The target was the ATP-binding protein of a phosphonate ABC transporter from Cyanobacteriota, or possibly one domain of it: MNAEETPLLVVEKLTKHYDTSVLEDVSFTIRPRTFTAVLGPSGAGKSTLLRCILQLTRPDRGRVWFRDCELTGCGPLELRRQRSQIATIAQQYDLVRRRTALENCLGGRLSELPLWRCLLGSFPQRLQTEALEALARVQLLDVAFQRADRLSGGQKQRVAIARALTQRAQLVLADEPVASLDPQTARAVLVLLRSLCDREGLTVVCNLHQVEWAQQYSDRILGLRDGQLVLDRPTARVTESDLACLYGSERASLSWQKHSTEKHST

The starting design was an 83-residue minibinder: SDITWEEFLAIVKQDAHSSVMAQLYRAVLRGYRRNVLGEGDDDDDDDDDDLSDEERRARNQNMLNVLVTLFQRLMQEEREAAQ

Structure prediction before any mutation:
């Protein structure tokens, strides 16, 4: 039974076409303080779904609410205000390479500053301290003043997470955040996201490529196939049959079976 | 305030009991090595090598100031948690 909490995100009948249908009639809700994994084969519409939620790609039909605001129906000023509470984490980091880790984190608060302060790099000391605290939460305080292009891939993703913390985001949308990382580094980033969800009350929606990581780190699984939502269950209740339907092969079911007795423990 | 890198390093070293304070100590140590001893983990060809001596000194002082402010904030949080 789901809790009676007010949903943080509500997606209703979301539809997007380009040449063909990319998303068709997708509906779901996200509760606060949950880690939701979005699974599905390549080309299923997972990245388009996240872009439509943010209104970075305009959906052709449907509605999206974040808290009590309909993002699909609000004006540009209100949309910008709501987006300031939604952070994104991309596979390619979206860091400014020539800026330090600290300066990249401060990017999460640019909407609060006059343009001249941003251009001159003149950030209030209070915001710099908040960004340093965010870097400490992701174990990067000692490299806060290093340029982003001097950081490892794992460190770059931790900076992107610290930027989301600096932003004070309530919702994080992560689009394959570990796809370019080796497995050990990928697990460390997922453990960090899981811990921020557990300890900091963060809400995470994360496109994942590997089923085993969804099993280990998520509370809930959304399955997308050919632009349609075909699975929406608490992770503990997802079956081998559910995964076989999602991917159309028993290999995904076997992967799930091997890890079903090893719940996320770290 | 008017604390030096050497004075601040000594203070933070004494308080490095938590994971966050240990990180701060390492950040301060890295800053001390870079700005006082002239040591660098990076090459000499950083983007800010074009800075005047005055600009470089201001940047280095800003690093120290924000780390001191963070230390004060962390110490305040420890006092509040102990209550």
């Amino acid at each position: 039974m789901n809790a009676e909490e007010t949903p943080l995100l509500v997606v209703e009948k979301l539809t997007k076409h380009y040449d063909t249908s990319v998303l068709e009639d997708v509906s779901f809700t996200i509760r606060p303080r949950t880690f939701t994994a979005v699974l599905g084969p390549s080309g299923a519409g997972k990245s388009t779904l996240l872009r439509c939620i943010l209104q970075l790609t305009r959906p052709d039909r449907g509605r999206v609410w974040f808290r009590d605001c309909e993002l699909t129906g609000c004006g540009p000023l209100e949309l910008r205000r709501q987006r300031s509470q939604i952070a994104t984490i991309a596979q390619q980091y979206d860091l400014v390479r020539r800026r330090t880790a600290l300066e990249n984190c401060l990017g999460g608060r640019l909407s609060e500053l006059p343009l001249w302060r941003c251009l001159l790099g003149s950030f209030p000391q209070r915001l710099q301290t908040e960004a340093l605290e965010a870097l400490a939460r992701v174990q990067l305080l000692d490299v806060a003043f290093q340029r982003a292009d001097r950081l490892s891939g794992g460190q770059k993703q931790r900076v992107a997470i610290a930027r989301a913390l600096t932003q004070r985001a309530q919702l994080v949308l992560a689009d394959e955040p570990v796809a370019s990382l080796d497995p050990q580094t990928a697990r460390a980033v997922l453990v960090l996201l899981r811990s921020l969800c557990d300890r900091e009350g963060l809400t995470v929606v994360c496109n994942l490529h590997q089923v085993e990581w969804a099993q280990q780190y998520s509370d809930r699984i959304l399955g997308l196939r050919d632009g349609q939502l075909v699975l929406d269950r608490p992770t503990a209740r997802v079956t081998e049959s559910d995964l076989a339907c999602l991917y159309g092969s028993e290999r995904a079911s076997l992967s799930w079976q091997k890890h079903s007795t090893e719940k996320h423990s770290t | 305030s008017d604390i030096t890198w050497e004075e601040f390093l000594a203070i933070v070293k004494q308080d490095a009991h938590s994971s966050v304070m240990a990180q701060l100590y390492r950040a301060v140590l890295r800053g001390y090595r870079r700005n006082v001893l002239g040591e660098g983990d990076d090459d000499d060809d950083d983007d800010d090598d074009d800075l005047s001596d005055e600009e470089r000194r201001a940047r280095n002082q800003n690093m120290l100031n924000v780390l001191v402010t963070l230390f004060q904030r962390l110490m305040q949080e420890e006092r509040e948690a102990a209550q």

At the site, the target offered a hydrophobic patch of Leu132, Leu141 and Phe145, with polar and charged neighbours including Gln125, Thr129, Glu133 and Asp142. The binder met this surface with its second and fourth helices, which were joined by an aspartate-rich stretch. All structures and binding effects here were computed rather than measured, and they may be mistaken.

The Ala27→Ile variant was set against the starting design, and its predicted binding was far inferior. Ala27, on the binder's second helix, had rested against the target's Leu141, and with isoleucine no reliable complex emerged. The likely reading is that this spot had little room for a larger, branched side chain.

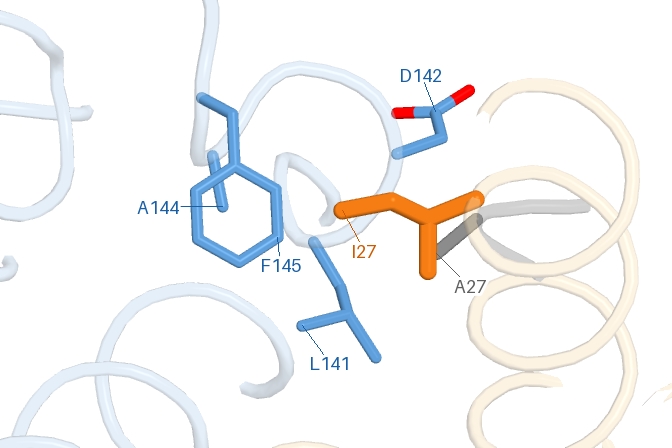
Ala27→Ile, with the old side chain in gray, the new one in orange, and the target's Leu141, Asp142, Ala144 and Phe145 in blue. Throughout, dashed lines are the polar contacts of just the one model drawn; the text goes by what most predictions agree on, which may be fewer bonds.

Leu24→Phe/Leu70→Val, placed in the starting design, shifted predicted binding unfavorably. Phe24, on the second helix, kept the leucine's contact with the target's Leu141. On the fourth helix, the shorter Val70 still reached the target's Thr129 and Leu132 but no longer Glu133 or Leu141. Thinner packing may have mattered, although polar contacts also rearranged and neither mutation was tested alone.

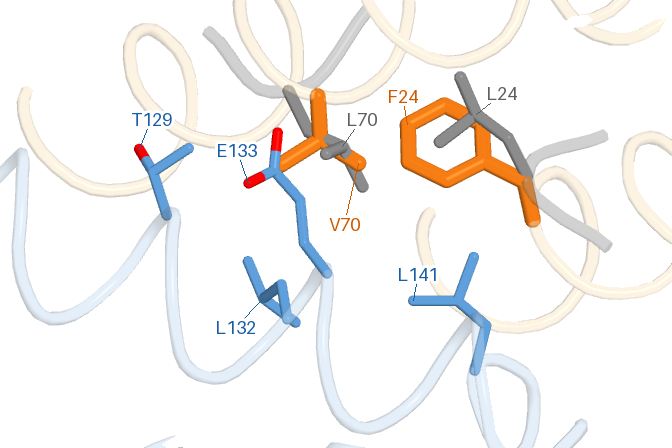
Leu24→Phe/Leu70→Val beside the target's Thr129, Leu132, Glu133 and Leu141.

When the binder underwent Asn35→Tyr/Arg57→Glu, its complex was expected to form more readily, and this became the running best. Asn35, on the second helix, had lacked a steady partner, whereas tyrosine lay against the target's Phe145, a pairing that can bury both aromatic rings. Position 57, on the fourth helix, made no lasting contact before or after. Elsewhere, the binder's Asp41 gained a salt bridge to the target's Arg150, and the binder's Asn62 a hydrogen bond to the target's Gln125.

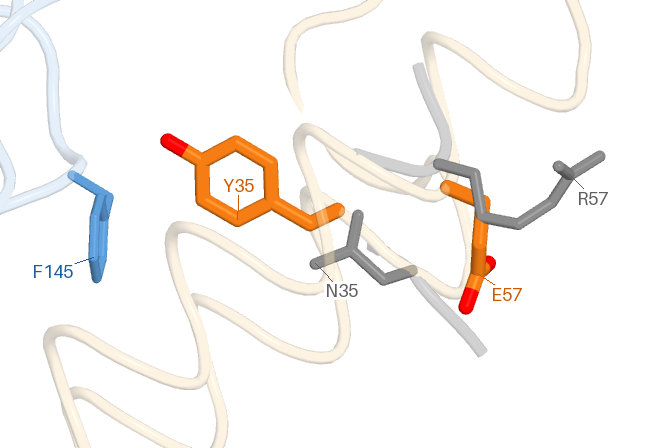
Asn35→Tyr/Arg57→Glu with the target's Phe145, the old binder laid onto the new pose.

The modeled complex suggested that Gln23→Met/Leu67→Val loosened binding relative to the running best. Gln23, on the second helix, had hydrogen-bonded to the target's backbone at Leu140 and Leu141. Methionine occupied much the same place but had no amide to make those bonds, a plausible cost. Val67, on the fourth helix, picked up the target's Phe145, and its share in the outcome could not be separated.

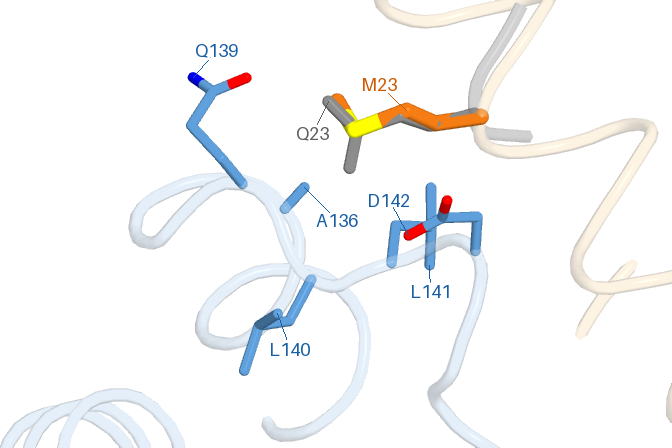
Gln23→Met among the target's Ala136, Gln139, Leu140, Leu141 and Asp142.

The Met63→His variant was compared with the running best, and its predicted binding was about the same, so it was not kept. Both side chains leaned from the fourth helix onto the target's Phe145. Gains and losses elsewhere may have balanced, the losses including the contact between that ring and the binder's Tyr35.

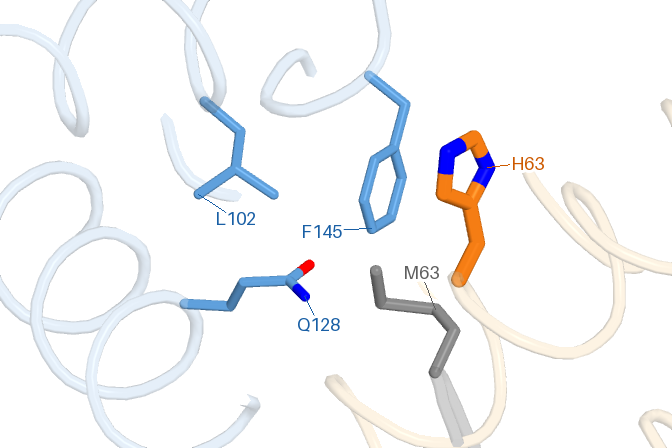
Met63→His near the target's Leu102, Gln128 and Phe145.

Gln23→Thr/Asp41→Ala, introduced into the running best, shifted predicted binding sharply for the worse, leaving no trustworthy pose. Threonine was probably too short to reach the target's backbone as glutamine had, and alanine in the binder's loop could not form a salt bridge with the target's Arg150. Either loss, or both, could have been responsible.

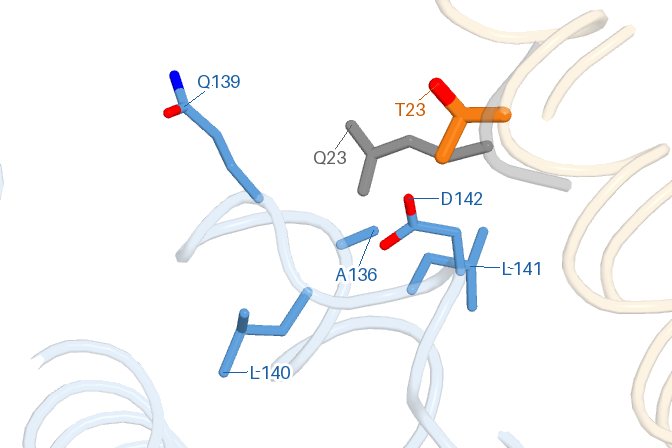
Gln23→Thr among the target's Ala136, Gln139, Leu140, Leu141 and Asp142.

With Leu24→Phe/Leu70→Val, now made in the design carrying Tyr35 and Glu57, the complex was predicted to form about as readily, and the running best stayed. Phe24 again touched the target's Leu141, and Val70 again gave up the target's Glu133 and Leu141. The pair's effect thus seemed to depend on its background, for reasons the contacts did not reveal.

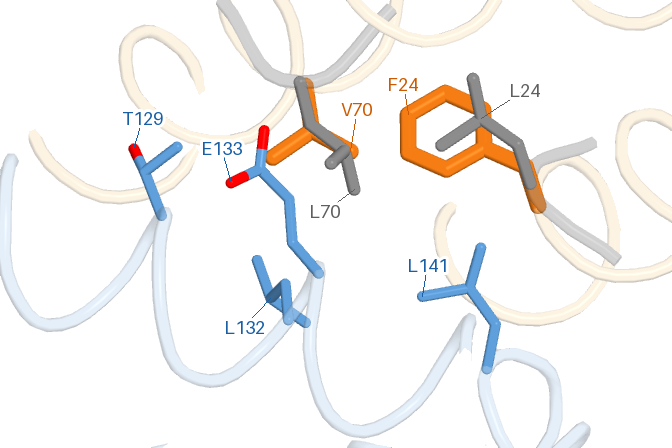
Leu24→Phe/Leu70→Val with the target's Thr129, Leu132, Glu133 and Leu141.

The model suggested that the reversion Tyr35→Asn weakened binding versus the running best. Asparagine let go of the target's Phe145, with no other change in contacts. Because the binder's Glu57 remained, this variant isolated a contribution from the tyrosine, which was retained.

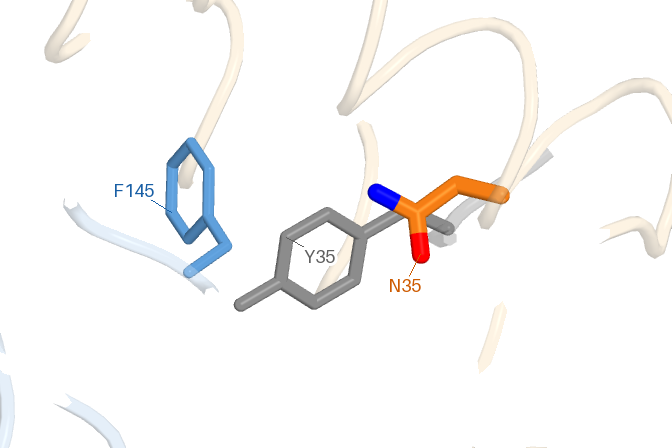
Tyr35→Asn beside the target's Phe145.

Set against the running best, the Leu24→Phe/Arg26→Gly variant was far inferior in predicted binding, and it could not be placed on the target with confidence. Arg26, on the second helix, had formed a salt bridge with the target's Asp142. Glycine removed that charge, and it also tends to destabilize helices. Since earlier Phe24 variants had still docked, suspicion fell on the glycine, though it was not tested alone.

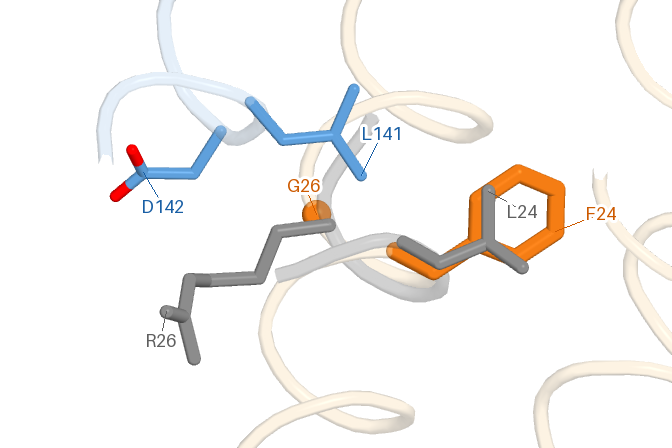
Leu24→Phe/Arg26→Gly near the target's Leu141 and Asp142.

Arg73→Lys, placed in the running best, left predicted binding about where it was and was not adopted. From the fourth helix, lysine preserved both the packing against the target's Thr129 and the salt bridge to its Glu133. Either long, positive side chain appeared to serve.

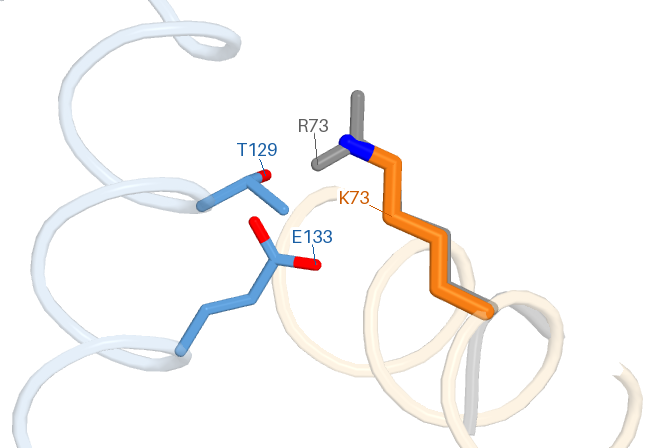
Arg73→Lys beside the target's Thr129 and Glu133.

When the binder underwent Gly31→Tyr, its complex was expected to form far more readily, and this became the running best. Glycine, on the second helix, had only grazed the target's Phe145, whereas tyrosine settled against it. The new ring probably filled an empty space, and replacing glycine may also have steadied the helix. The binder's Tyr35 lost its own contact with that target residue, while the binder's Asp47 gained a salt bridge to the target's Arg99.

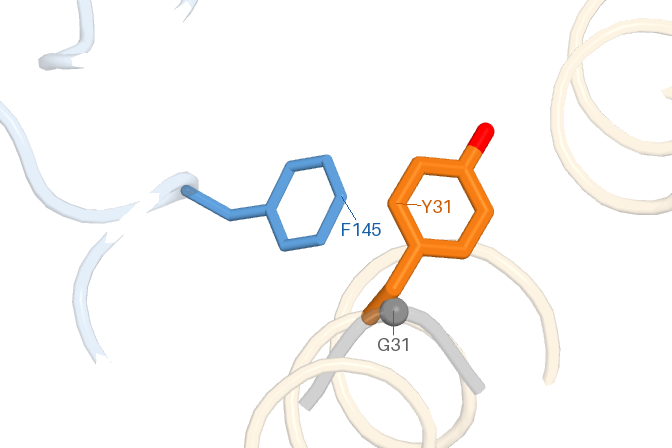
Gly31→Tyr beside the target's Phe145.

The modeled complex suggested that Asp46→Glu did not appreciably change binding, and the running best stood. Aspartate, on the binder's third helix, had no steady partner, and the longer glutamate merely brushed the target's Arg98, apparently too lightly to matter.

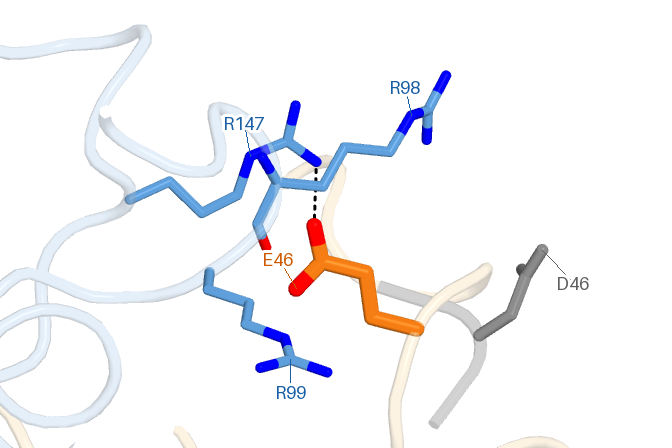
Asp46→Glu with the target's Arg98, Arg99 and Arg147.

The Leu67→Met/Arg73→Gln variant was weighed against the running best, and its predicted binding was inferior. Met67 made fuller contact with the target's Phe145, but neutral Gln73 lost the salt bridge to the target's Glu133 and hardly reached its Thr129. Given that lysine had been tolerated, the missing charge was a reasonable suspect. However, the mutations came together, and the binder's Asp47 also parted from the target's Arg99.

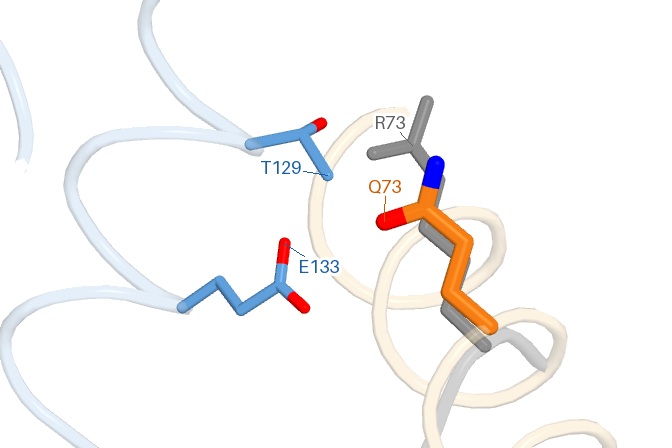
Arg73→Gln beside the target's Thr129 and Glu133.

Ile11→Val, put into the running best, left computed binding essentially unmoved and was not carried forward. This position lay on the first helix, where neither side chain steadily engaged the target.

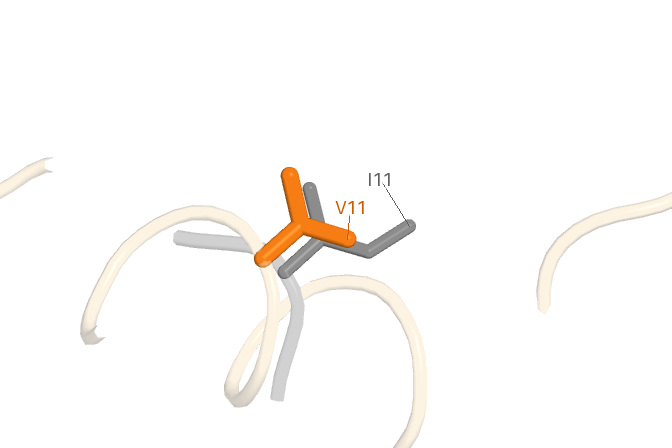
Ile11→Val, with no target residue close enough to be drawn.

With Asp42→Arg/Arg73→Lys, the complex was predicted to form about as readily as before, so the running best remained. Position 42, in the binder's loop, found no lasting partner with either charge, and Lys73 again reproduced arginine's contacts with the target's Thr129 and Glu133.

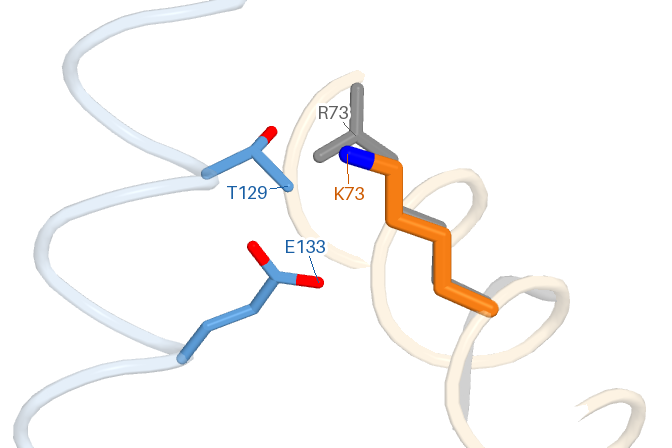
Arg73→Lys with the target's Thr129 and Glu133.

The model suggested that Asp44→Trp/Asp47→Ala greatly loosened binding versus the running best. Asp44, in the binder's loop, had lain against the target's Arg147, whereas tryptophan only skimmed the target's Phe145, Gln146 and Arg147. Alanine, on the third helix, abolished the salt bridge to the target's Arg99. Removing negative charge opposite these arginines was a likely cause, though the blame could not be divided.

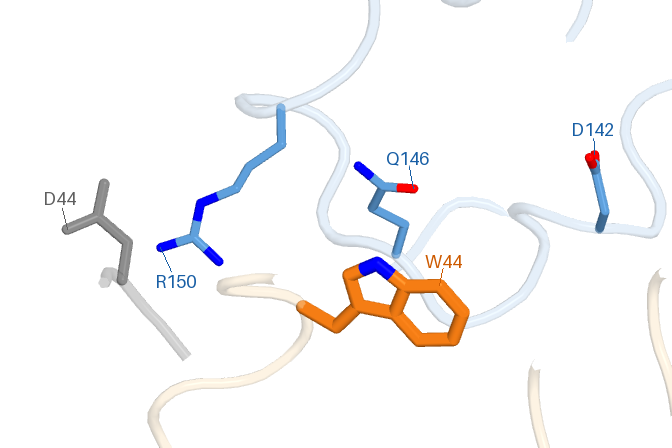
Asp44→Trp with the target's Asp142, Gln146 and Arg150, the old binder laid onto the new pose.

The best design overall carried Gly31→Tyr/Asn35→Tyr/Arg57→Glu, had a confidently modeled interface, and was predicted to bind far better than the start: SDITWEEFLAIVKQDAHSSVMAQLYRAVLRYYRRYVLGEGDDDDDDDDDDLSDEEREARNQNMLNVLVTLFQRLMQEEREAAQ

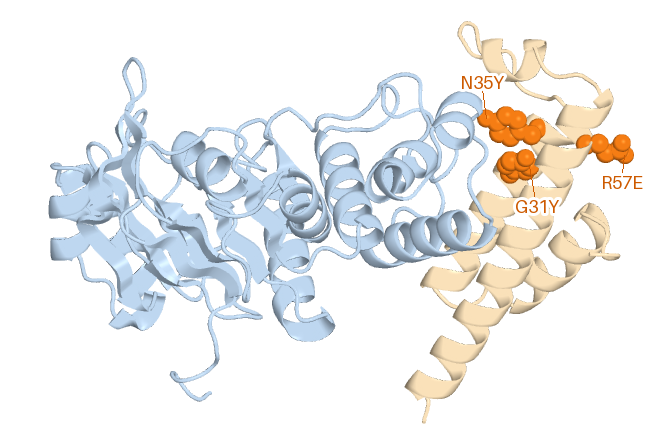
The whole final complex, with the target in pale blue, the binder in pale orange, and the side chains from Gly31→Tyr/Asn35→Tyr/Arg57→Glu as orange spheres.

What the predictions favored most clearly was aromatic cover for the target's Phe145, supplied by tyrosine at binder position 31. Tyrosine at 35 also helped, at least before Tyr31 arrived. Around the target's Leu141, the favored binder kept a small Ala27, leucines at 24 and 70, and Gln23 to hydrogen-bond with the backbone. Against the target's Phe145, binder position 63 accepted methionine or histidine.

Around that core, the predictions favored complementary charges: the binder's Arg26 facing the target's Asp142, arginine or lysine at 73 facing the target's Glu133, and the binder's Asp43, Asp44 and Asp47 facing the target's Arg150, Arg147 and Arg99. They argued against branched bulk at binder position 27. With less certainty, since those mutations came in pairs, they also argued against removing the amide at 23, the positive charges at 26 and 73, or the acidic side chains that met the target's arginines.